The starting design is a 124-residue nanobody that sits against a GFA family protein from Streptococcus, touching it with all three of its binding loops, CDR1, CDR2 and CDR3. The structures and binding outcomes described here are computer predictions, not measurements.

Target sequence: MIKGSCLCGKVTYEVTELISPIVFCHCSFCRKASSTAFSANALVDLASFQLLSGQEALVIYESSPRKIRHYCKQCHSQLYHTKADMPGQLTLKLGTIDRCDQDLGKLERKHIHDEQTVPWLYSSKINI

Starting design: QVQLQESGGGLVQAGGSLRLSCTTSGRTFILLILSWFRQAPGEEREFVGAIRSHDGTTYYADSVKGRFTISRDNAKNTFYLQMNSLKTEDTAVYYCAASVALDGVNRPETYQYWGQGTQVTVSS

In silico complex, binder last:
């Protein structure tokens, strides 16, 4: 069982488990949408995902065709995104997890869009 | 899972009014467009109107513009079709539908979830 929330706590959810590898996405859309050097995401089945509170606080942004990011309107945390072509799944933003009974250490990790990795993730002083 | 249920259909005289309701249930937070379609016997489903779930923007077919209004009550997970100045040409089975996409508002094939339909009959 996985439980999570937005920063202000207005939006809360639970879901059974992650059903994919943990994906670290370096593309500029993910970096800007999360305000991080890369986002950390995984798929969940929609059938196992339950929004426990705060549906009225959700707002959306279509960041690319048919890809919809869902945010809390109060604190601006991104909870998940959806793709209209895959309506049975959500891509969960893993930074929103508060409690996880699944052993995430057993999941594969993969980085995608590595060509867009920000150059400042590593100290430049090592190369001087 | 998302489910939709229409209610409020019936018989009404031309010039009259009727309000249809569509109650949504299940994982409704993924729904972006809520719409009404109608189908007369022997015809294809026709777009009537839609509302965006997050900002309330509305769309209407030219044949109903100015006569029909879509609204919603988020607390009840229900959206409505208010039909005024009804004509015999408005006689059809009315369907509510919902989409997880923002494009193709007037195209039936872009909608993933459909109600069972409710009959509206406008008598002269």
């Amino acid at each position: 069982m996985i439980k999570g929330s937005c920063l202000c706590g207005k939006v809360t959810y639970e879901v059974t488990e992650l059903i994919s590898p943990i994906v670290f996405c370096h593309c500029s859309f993910c970096r800007k949408a999360s305000s991080t050097a890369f986002s950390a995401n995984a798929l969940v089945d929609l059938a196992s995902f339950q929004l426990l509170s705060g549906q009225e606080a959700l707002v959306i942004y279509e960041s690319s065709p048919r890809k919809i990011r869902h945010y809390c309107k109060q604190c601006h945390s991104q909870l998940y995104h959806t793709k209209a072509d895959m309506p049975g799944q959500l891509t969960l933003k893993l930074g929103t997890i508060d409690r996880c009974d699944q052993d995430l250490g057993k999941l594969e990790r993969k980085h995608i869009h590595d060509e867009q990795t920000v150059p400042w993730l590593y100290s430049s002083k090592i190369n001087i | 899972q998302v489910q939709l249920q229409e209610s409020g259909g019936g018989l009404v005289q031309a010039g009259g009014s009727l309000r249809l309701s569509c109650t949504t249930s299940g994982r409704t937070f993924i729904l972006l467009i809520l719409s009404w379609f109608r189908q007369a016997p022997g015809e294809e489903r026709e777009f009537v109107g839609a509302i965006r779930s997050h900002d309330g923007t509305t769309y209407y077919a030219d044949s109903v513009k100015g006569r029909f209004t879509i609204s919603r009550d988020n607390a009840k997970n229900t959206f409505y079709l208010q039909m005024n100045s009804l004509k015999t040409e408005d006689t059809a089975v009315y369907y509510c539908a919902a989409s997880v996409a923002l494009d193709g508002v007037n195209r039936p094939e872009t909608y993933q979830y459909w109600g069972q339909g409710t009959q509206v009959t406008v008598s002269s």

Numbering runs sequentially along each chain and follows no antibody scheme. In CDR1, F29 nestles among target residues L46, F49, L51, Q55 and Y80, with R27 and T28 forming hydrogen bonds beside it. The binder's L32, H54 and L102, one from each loop, gather around I60 on the target's strands. In CDR3, V100 and D103 reach the target loop residues A84 and R66. Every replacement is made in the binder, on the best design so far, called the parent sequence.

The first design combines L32I, H54L and A101Q. In the parent sequence, L32 lies against target I60 and I68, H54 against V59 and I60, and A101 only grazes R66 and A84. The replacements leave the binder's predicted hold on the target far looser. No reliable bound arrangement emerges, and the changes are dropped. Reshaping two neighbours of target I60 may spoil the fit, though the larger glutamine could also contribute.

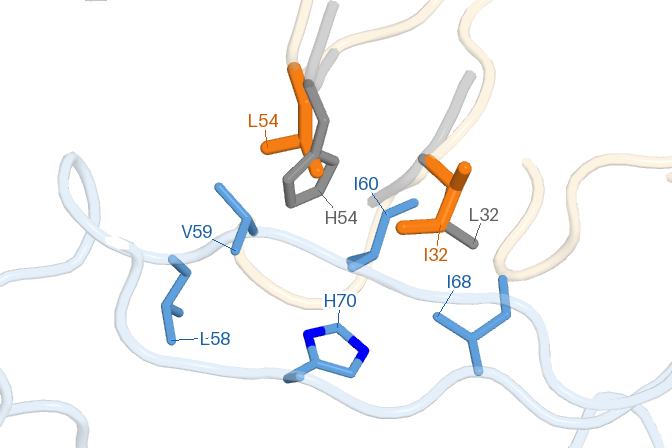
H54L and L32I near target V59, I60 and I68, with old side chains gray, new ones orange and target residues blue. These views use one predicted model apiece and draw its polar contacts as dashes; the text counts only contacts that most of the models share.

D103S replaces the CDR3 aspartate that forms a salt bridge with target R66. Following this replacement, the modelled complex is less stable, and the binder's placement becomes uncertain. Serine can form hydrogen bonds but has no charge to pair with arginine, so the missing salt bridge is the likely cause.

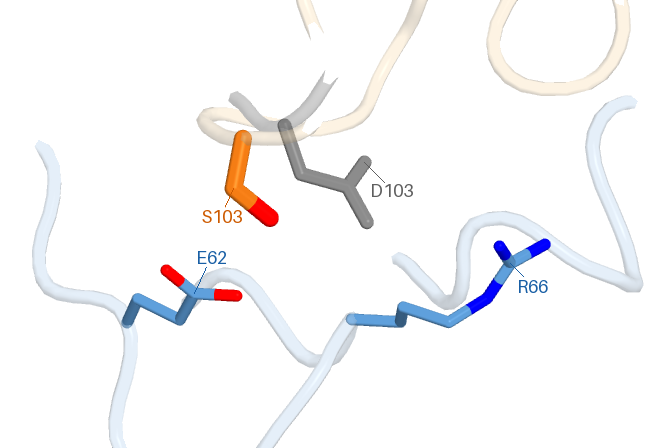
D103S beside target E62 and R66.

R27F, I30L and L32W all fall in CDR1. R27 hydrogen bonds to the target backbone at L46, A47 and F49, I30 touches L46, and L32 covers I60 and I68. The predicted binding outlook is strongly negative, with no dependable structure to inspect. Phenylalanine cannot supply arginine's side-chain hydrogen bonds, and tryptophan may crowd the strands, but the three effects cannot be separated.

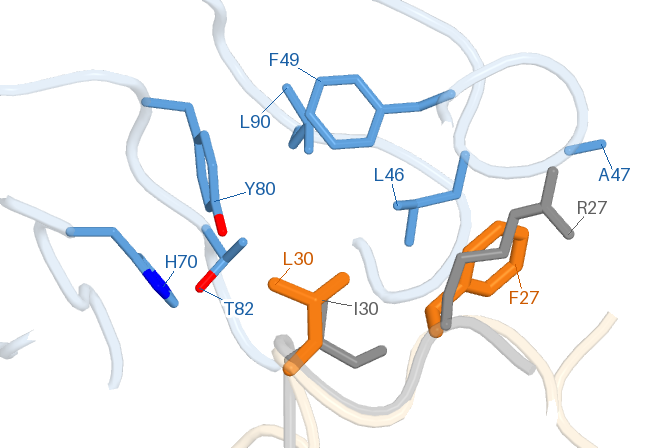
R27F and I30L with target L46, A47, F49 and neighbouring residues.

H54Y and L102K alter two residues that share target I60, with H54 also touching V59, and L102 also touching E62 and I68. With this pair, the binder is predicted to hold the target far less firmly, and its position is unresolved. Lysine might seem a partner for target E62, but its charge could be costly beside two isoleucines. The larger tyrosine is another possible cause.

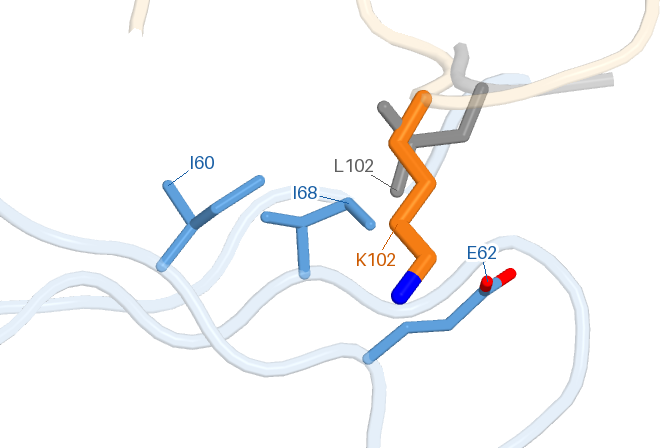
L102K among target I60, E62 and I68.

L32W and D103E enlarge the leucine resting on target I60 and I68 and lengthen the acid paired with target R66. The model suggests that affinity is lower than before, and it offers no trustworthy contacts. Since glutamate keeps the charge, the trouble plausibly lies in geometry, through either the bulk of the ring or the longer reach of the acid.

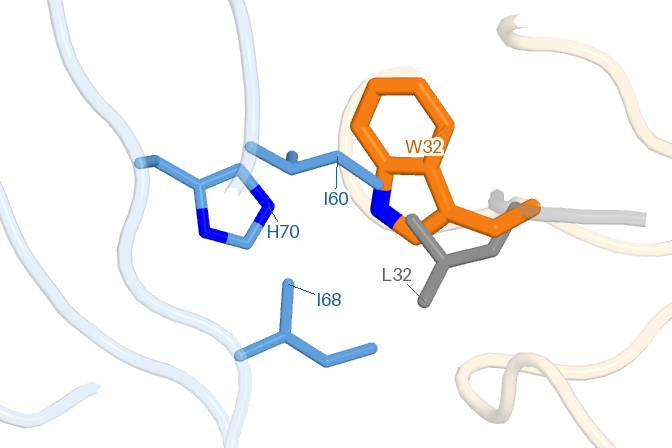
L32W next to target I60, I68 and H70.

R27E and F29I change the arginine that bonds to the target backbone and the phenylalanine lodged among target L46, F49, L51, Q55 and Y80. The thing to know about this pair is that it greatly weakens the predicted interaction. The binder finds no convincing placement. Glutamate is ill suited to backbone carbonyls, and isoleucine lacks a broad aromatic face, so either could be responsible.

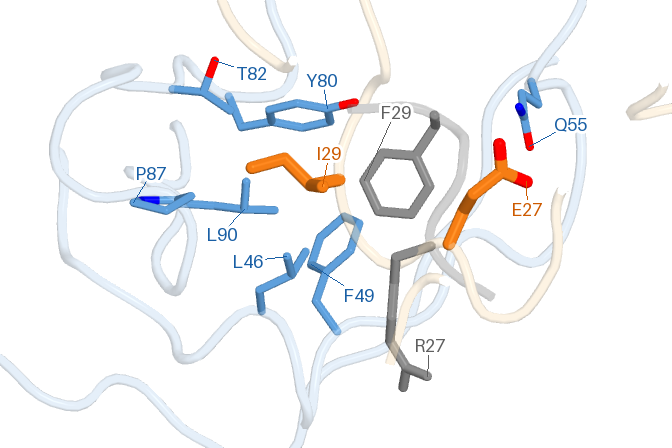
F29I and R27E laid onto the earlier design's pose, near target L46, F49, Q55 and Y80.

F29M and L32F remove the ring next to target F49 and Y80 and add one where leucine meets target I60 and I68. Together they leave the computed hold far looser, without a well-defined complex. Both positions remain hydrophobic, which suggests that shape matters as well as greasiness for at least one of them.

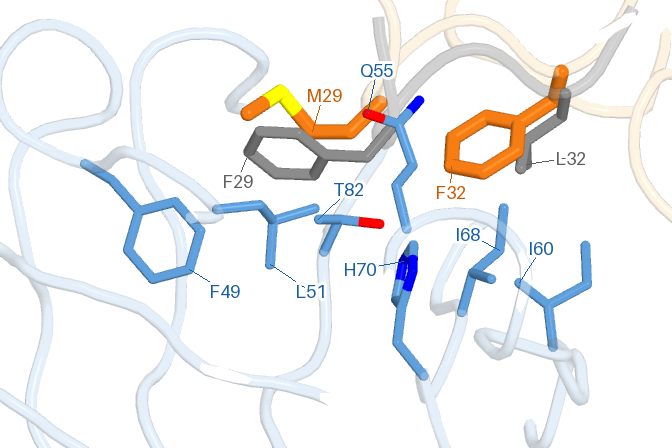
F29M and L32F with target F49, L51, Q55, I60 and I68.

F29D, on its own, puts a short acid in place of the ring that touches target L46, F49, L51, Q55 and Y80. The predicted complex is far less stable, and its contacts cannot be read with confidence. This time the loss belongs to position 29 alone. Aspartate probably leaves the largely nonpolar pocket underfilled, while burying its charge would mean giving up favourable contact with water.

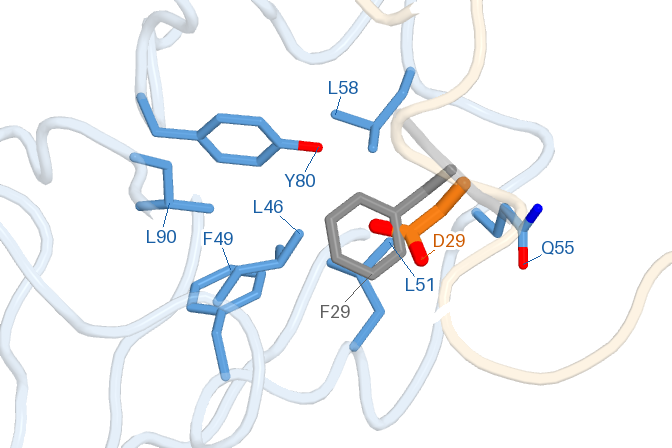
F29D among target L46, F49, L51, Q55 and Y80.

A101Y places a large aromatic side chain where alanine only brushes target R66 and A84. The computed outlook for binding is negative, and the docking becomes uncertain. A lightly engaged residue does not always mark spare room: alanine may suit this spot because it lets CDR3 lie close to the target loops.

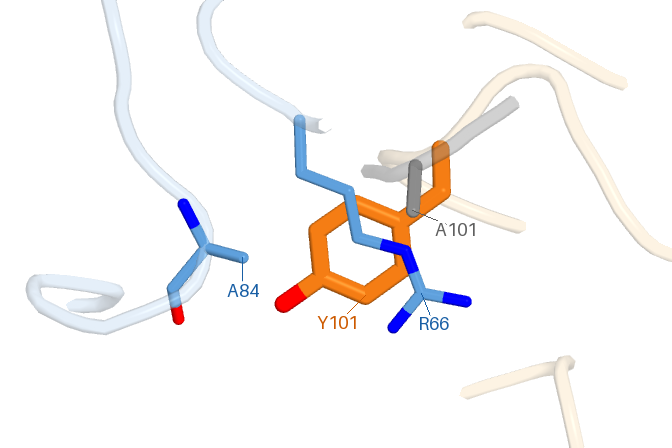
A101Y near target R66 and A84.

I30V and Q112H are also made on the starting design. I30 touches target L46, whereas Q112, in CDR3, has no lasting contact with the target. With these replacements, the binder is predicted to hold the target more firmly, and both enter the parent sequence. V30 still meets target L46, while H112 hydrogen bonds to the backbone of target A84 and rests against P87. The gain could come from these added contacts, from a neater fit of the smaller valine, or from both.

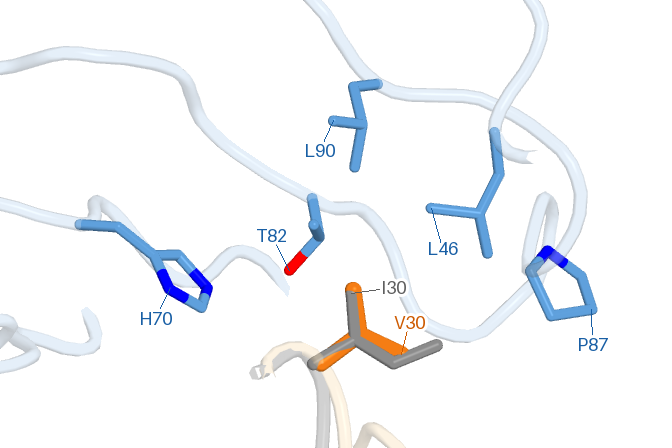
I30V with target L46, H70, T82, P87 and L90.

L102Y and H112L replace the leucine on target I60, E62 and I68 and the new histidine at target A84 and P87. The model suggests that they leave affinity lower than the parent sequence's. Y102 touches the same residues as leucine, while L112 keeps P87 but loses the hydrogen bond to A84. That loss or a poorer fit of tyrosine might explain the decline.

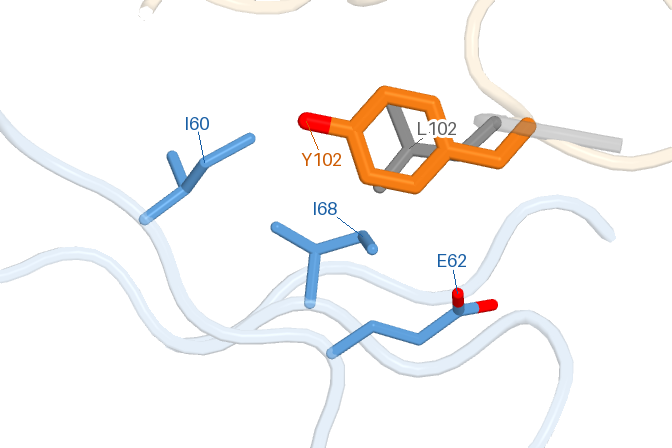
L102Y against target I60, E62 and I68.

V100T swaps a methyl group for a hydroxyl on the valine that touches target A84. This small replacement greatly weakens the predicted interaction, leaving no credible bound structure. Threonine and valine have nearly the same shape, so polarity is the probable cause. The hydroxyl may be shielded from water without finding a partner.

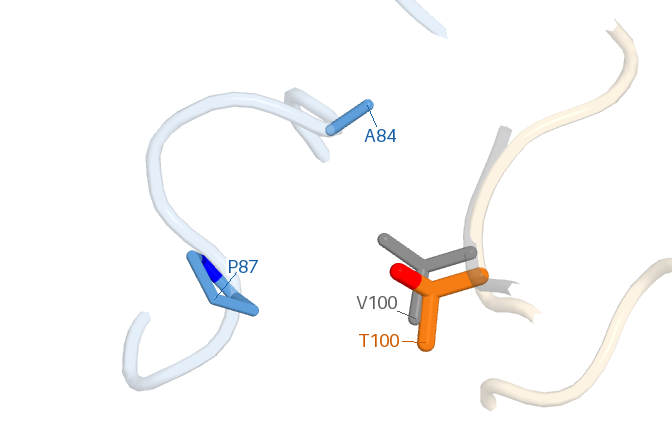
V100T beside target A84 and P87.

H112N changes only the histidine that bonds to the backbone of target A84 and leans on P87. It leaves the predicted hold about as it was, and the parent sequence keeps H112. Asparagine makes no persistent target contact, so the contacts do not explain this result. The histidine's hydrogen bond appears dispensable, which is a reason not to credit it with the earlier gain.

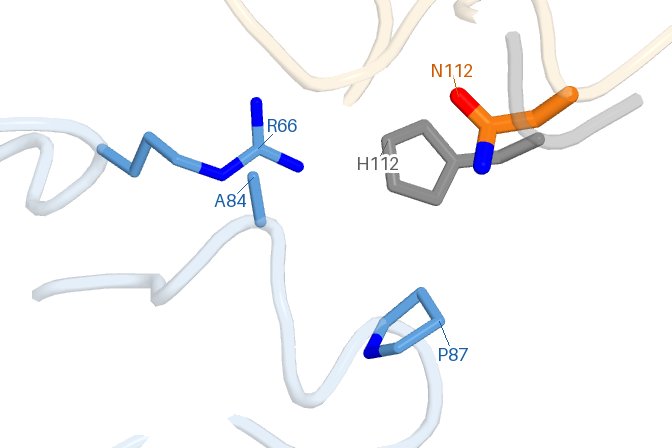
H112N with target R66, A84 and P87.

L32I, L102N and D103T alter both leucines over target I60 and I68, along with the aspartate paired with target R66. Following these replacements, the modelled complex is far less stable and has no settled geometry. Losing the charge probably hurts, as it seems to in D103S, and a polar asparagine or a differently branched isoleucine may add to the cost.

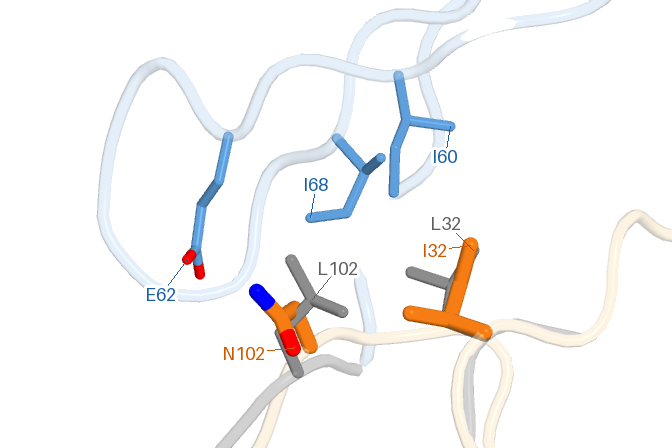
L102N and L32I laid onto the earlier design's pose, near target I60, E62 and I68.

F29S and A101E replace the ring in the pocket around target F49 and Y80 and the alanine at the edge of target R66 and A84. The predicted binding outlook is strongly negative. The structure is too uncertain to show whether glutamate reaches R66. Serine would leave much of the pocket empty, and enlarging position 101 may carry its own penalty.

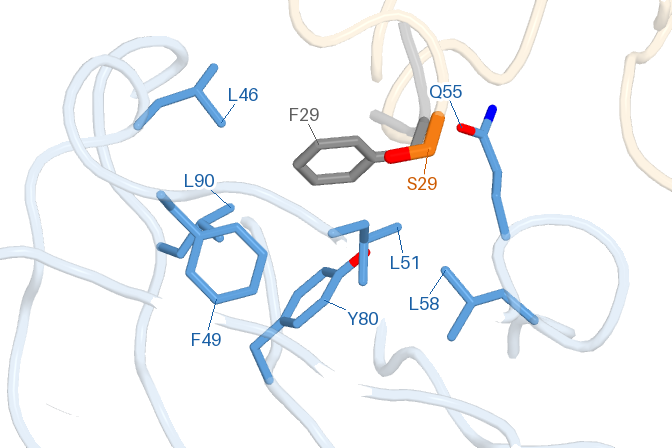
F29S laid onto the earlier design's pose, among target L46, F49, L51, Q55 and Y80.

L32D, A101L and D103T change the leucine on target I60 and I68, the alanine skimming target R66 and A84, and the salt-bridge partner of R66. With all three, the binder is expected to hold the target far less firmly, and it cannot be placed reliably. A charge against nonpolar strand residues, extra bulk at 101 and the missing acid at 103 are each plausible contributors.

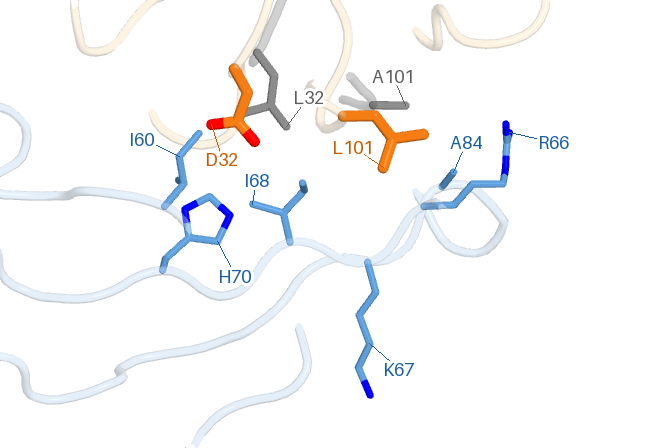
L32D and A101L with target I60, R66, I68 and A84.

R27K exchanges one positive side chain for another. In the parent sequence, R27 lies against target L46 and hydrogen bonds to the backbone of L46, A47 and F49. The model suggests that affinity is higher than before, and K27 is carried forward. Lysine keeps the bond to target F49, adds one to Q50, and rests on L46 and A47, which the binder's framework residue Q1 now touches too. The slimmer side chain may let the binder's N-terminus settle against this target helix, offsetting the backbone bonds given up.

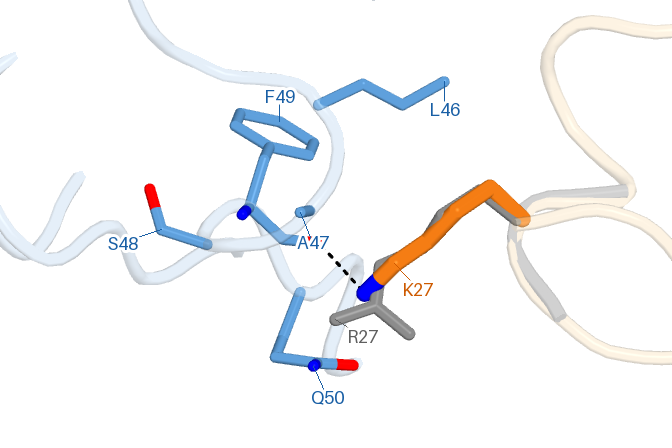
R27K beside target L46, A47, F49 and Q50.

S53I, D55E and V100I change two CDR2 residues with no sustained target contact and the CDR3 valine on target A84. Together they strengthen the predicted interaction, and all three are kept. I53 and E55 still make no steady contact, while I100 reaches target P87 as well as A84. Broader nonpolar contact is a reasonable explanation and agrees with V100T, but V100I is not tested alone, and the CDR2 replacements could act indirectly.

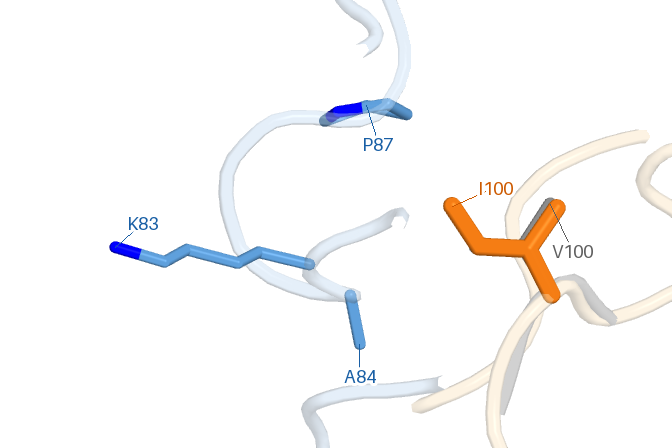
V100I with target K83, A84 and P87.

This last design is the best overall, with predicted binding far better than that of the starting design. It carries R27K, I30V, S53I, D55E, V100I and Q112H, and its interface is modelled with confidence.

Final design: QVQLQESGGGLVQAGGSLRLSCTTSGKTFVLLILSWFRQAPGEEREFVGAIRIHEGTTYYADSVKGRFTISRDNAKNTFYLQMNSLKTEDTAVYYCAASIALDGVNRPETYHYWGQGTQVTVSS

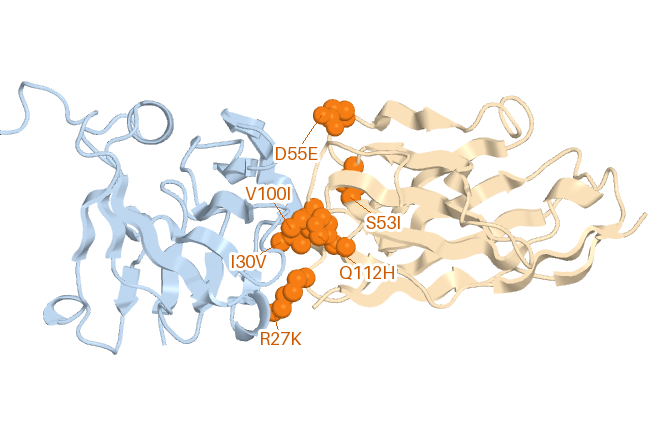
The whole final complex, with the target pale blue, the binder pale orange and side chains that differ from the start as orange spheres.

The predictions favour a binder that fits nonpolar side chains closely to three parts of this target. The pocket formed by target L46, F49, L51, Q55 and Y80 takes phenylalanine at binder position 29, with valine at 30 alongside. The strand surface at target I60 and I68 takes leucines at 32 and 102, with histidine at 54 nearby, although these three are only ever changed together with other residues. The target loop at A84 and P87 takes valine or isoleucine at 100.

Around these patches, the predictions favour aspartate at binder position 103 for target R66, and lysine over arginine at 27 for the backbone near target F49. The binder's T28 keeps its hydrogen bond to target Q55 but is never varied, and position 112 accepts histidine or asparagine about equally. The clearest things to avoid are an acid at 29, a hydroxyl at 100, a bulky ring at 101 and loss of the charge at 103. Combined replacements also argue, less directly, against giving up the ring at 29 or putting aromatic, polar or charged side chains in place of the two leucines.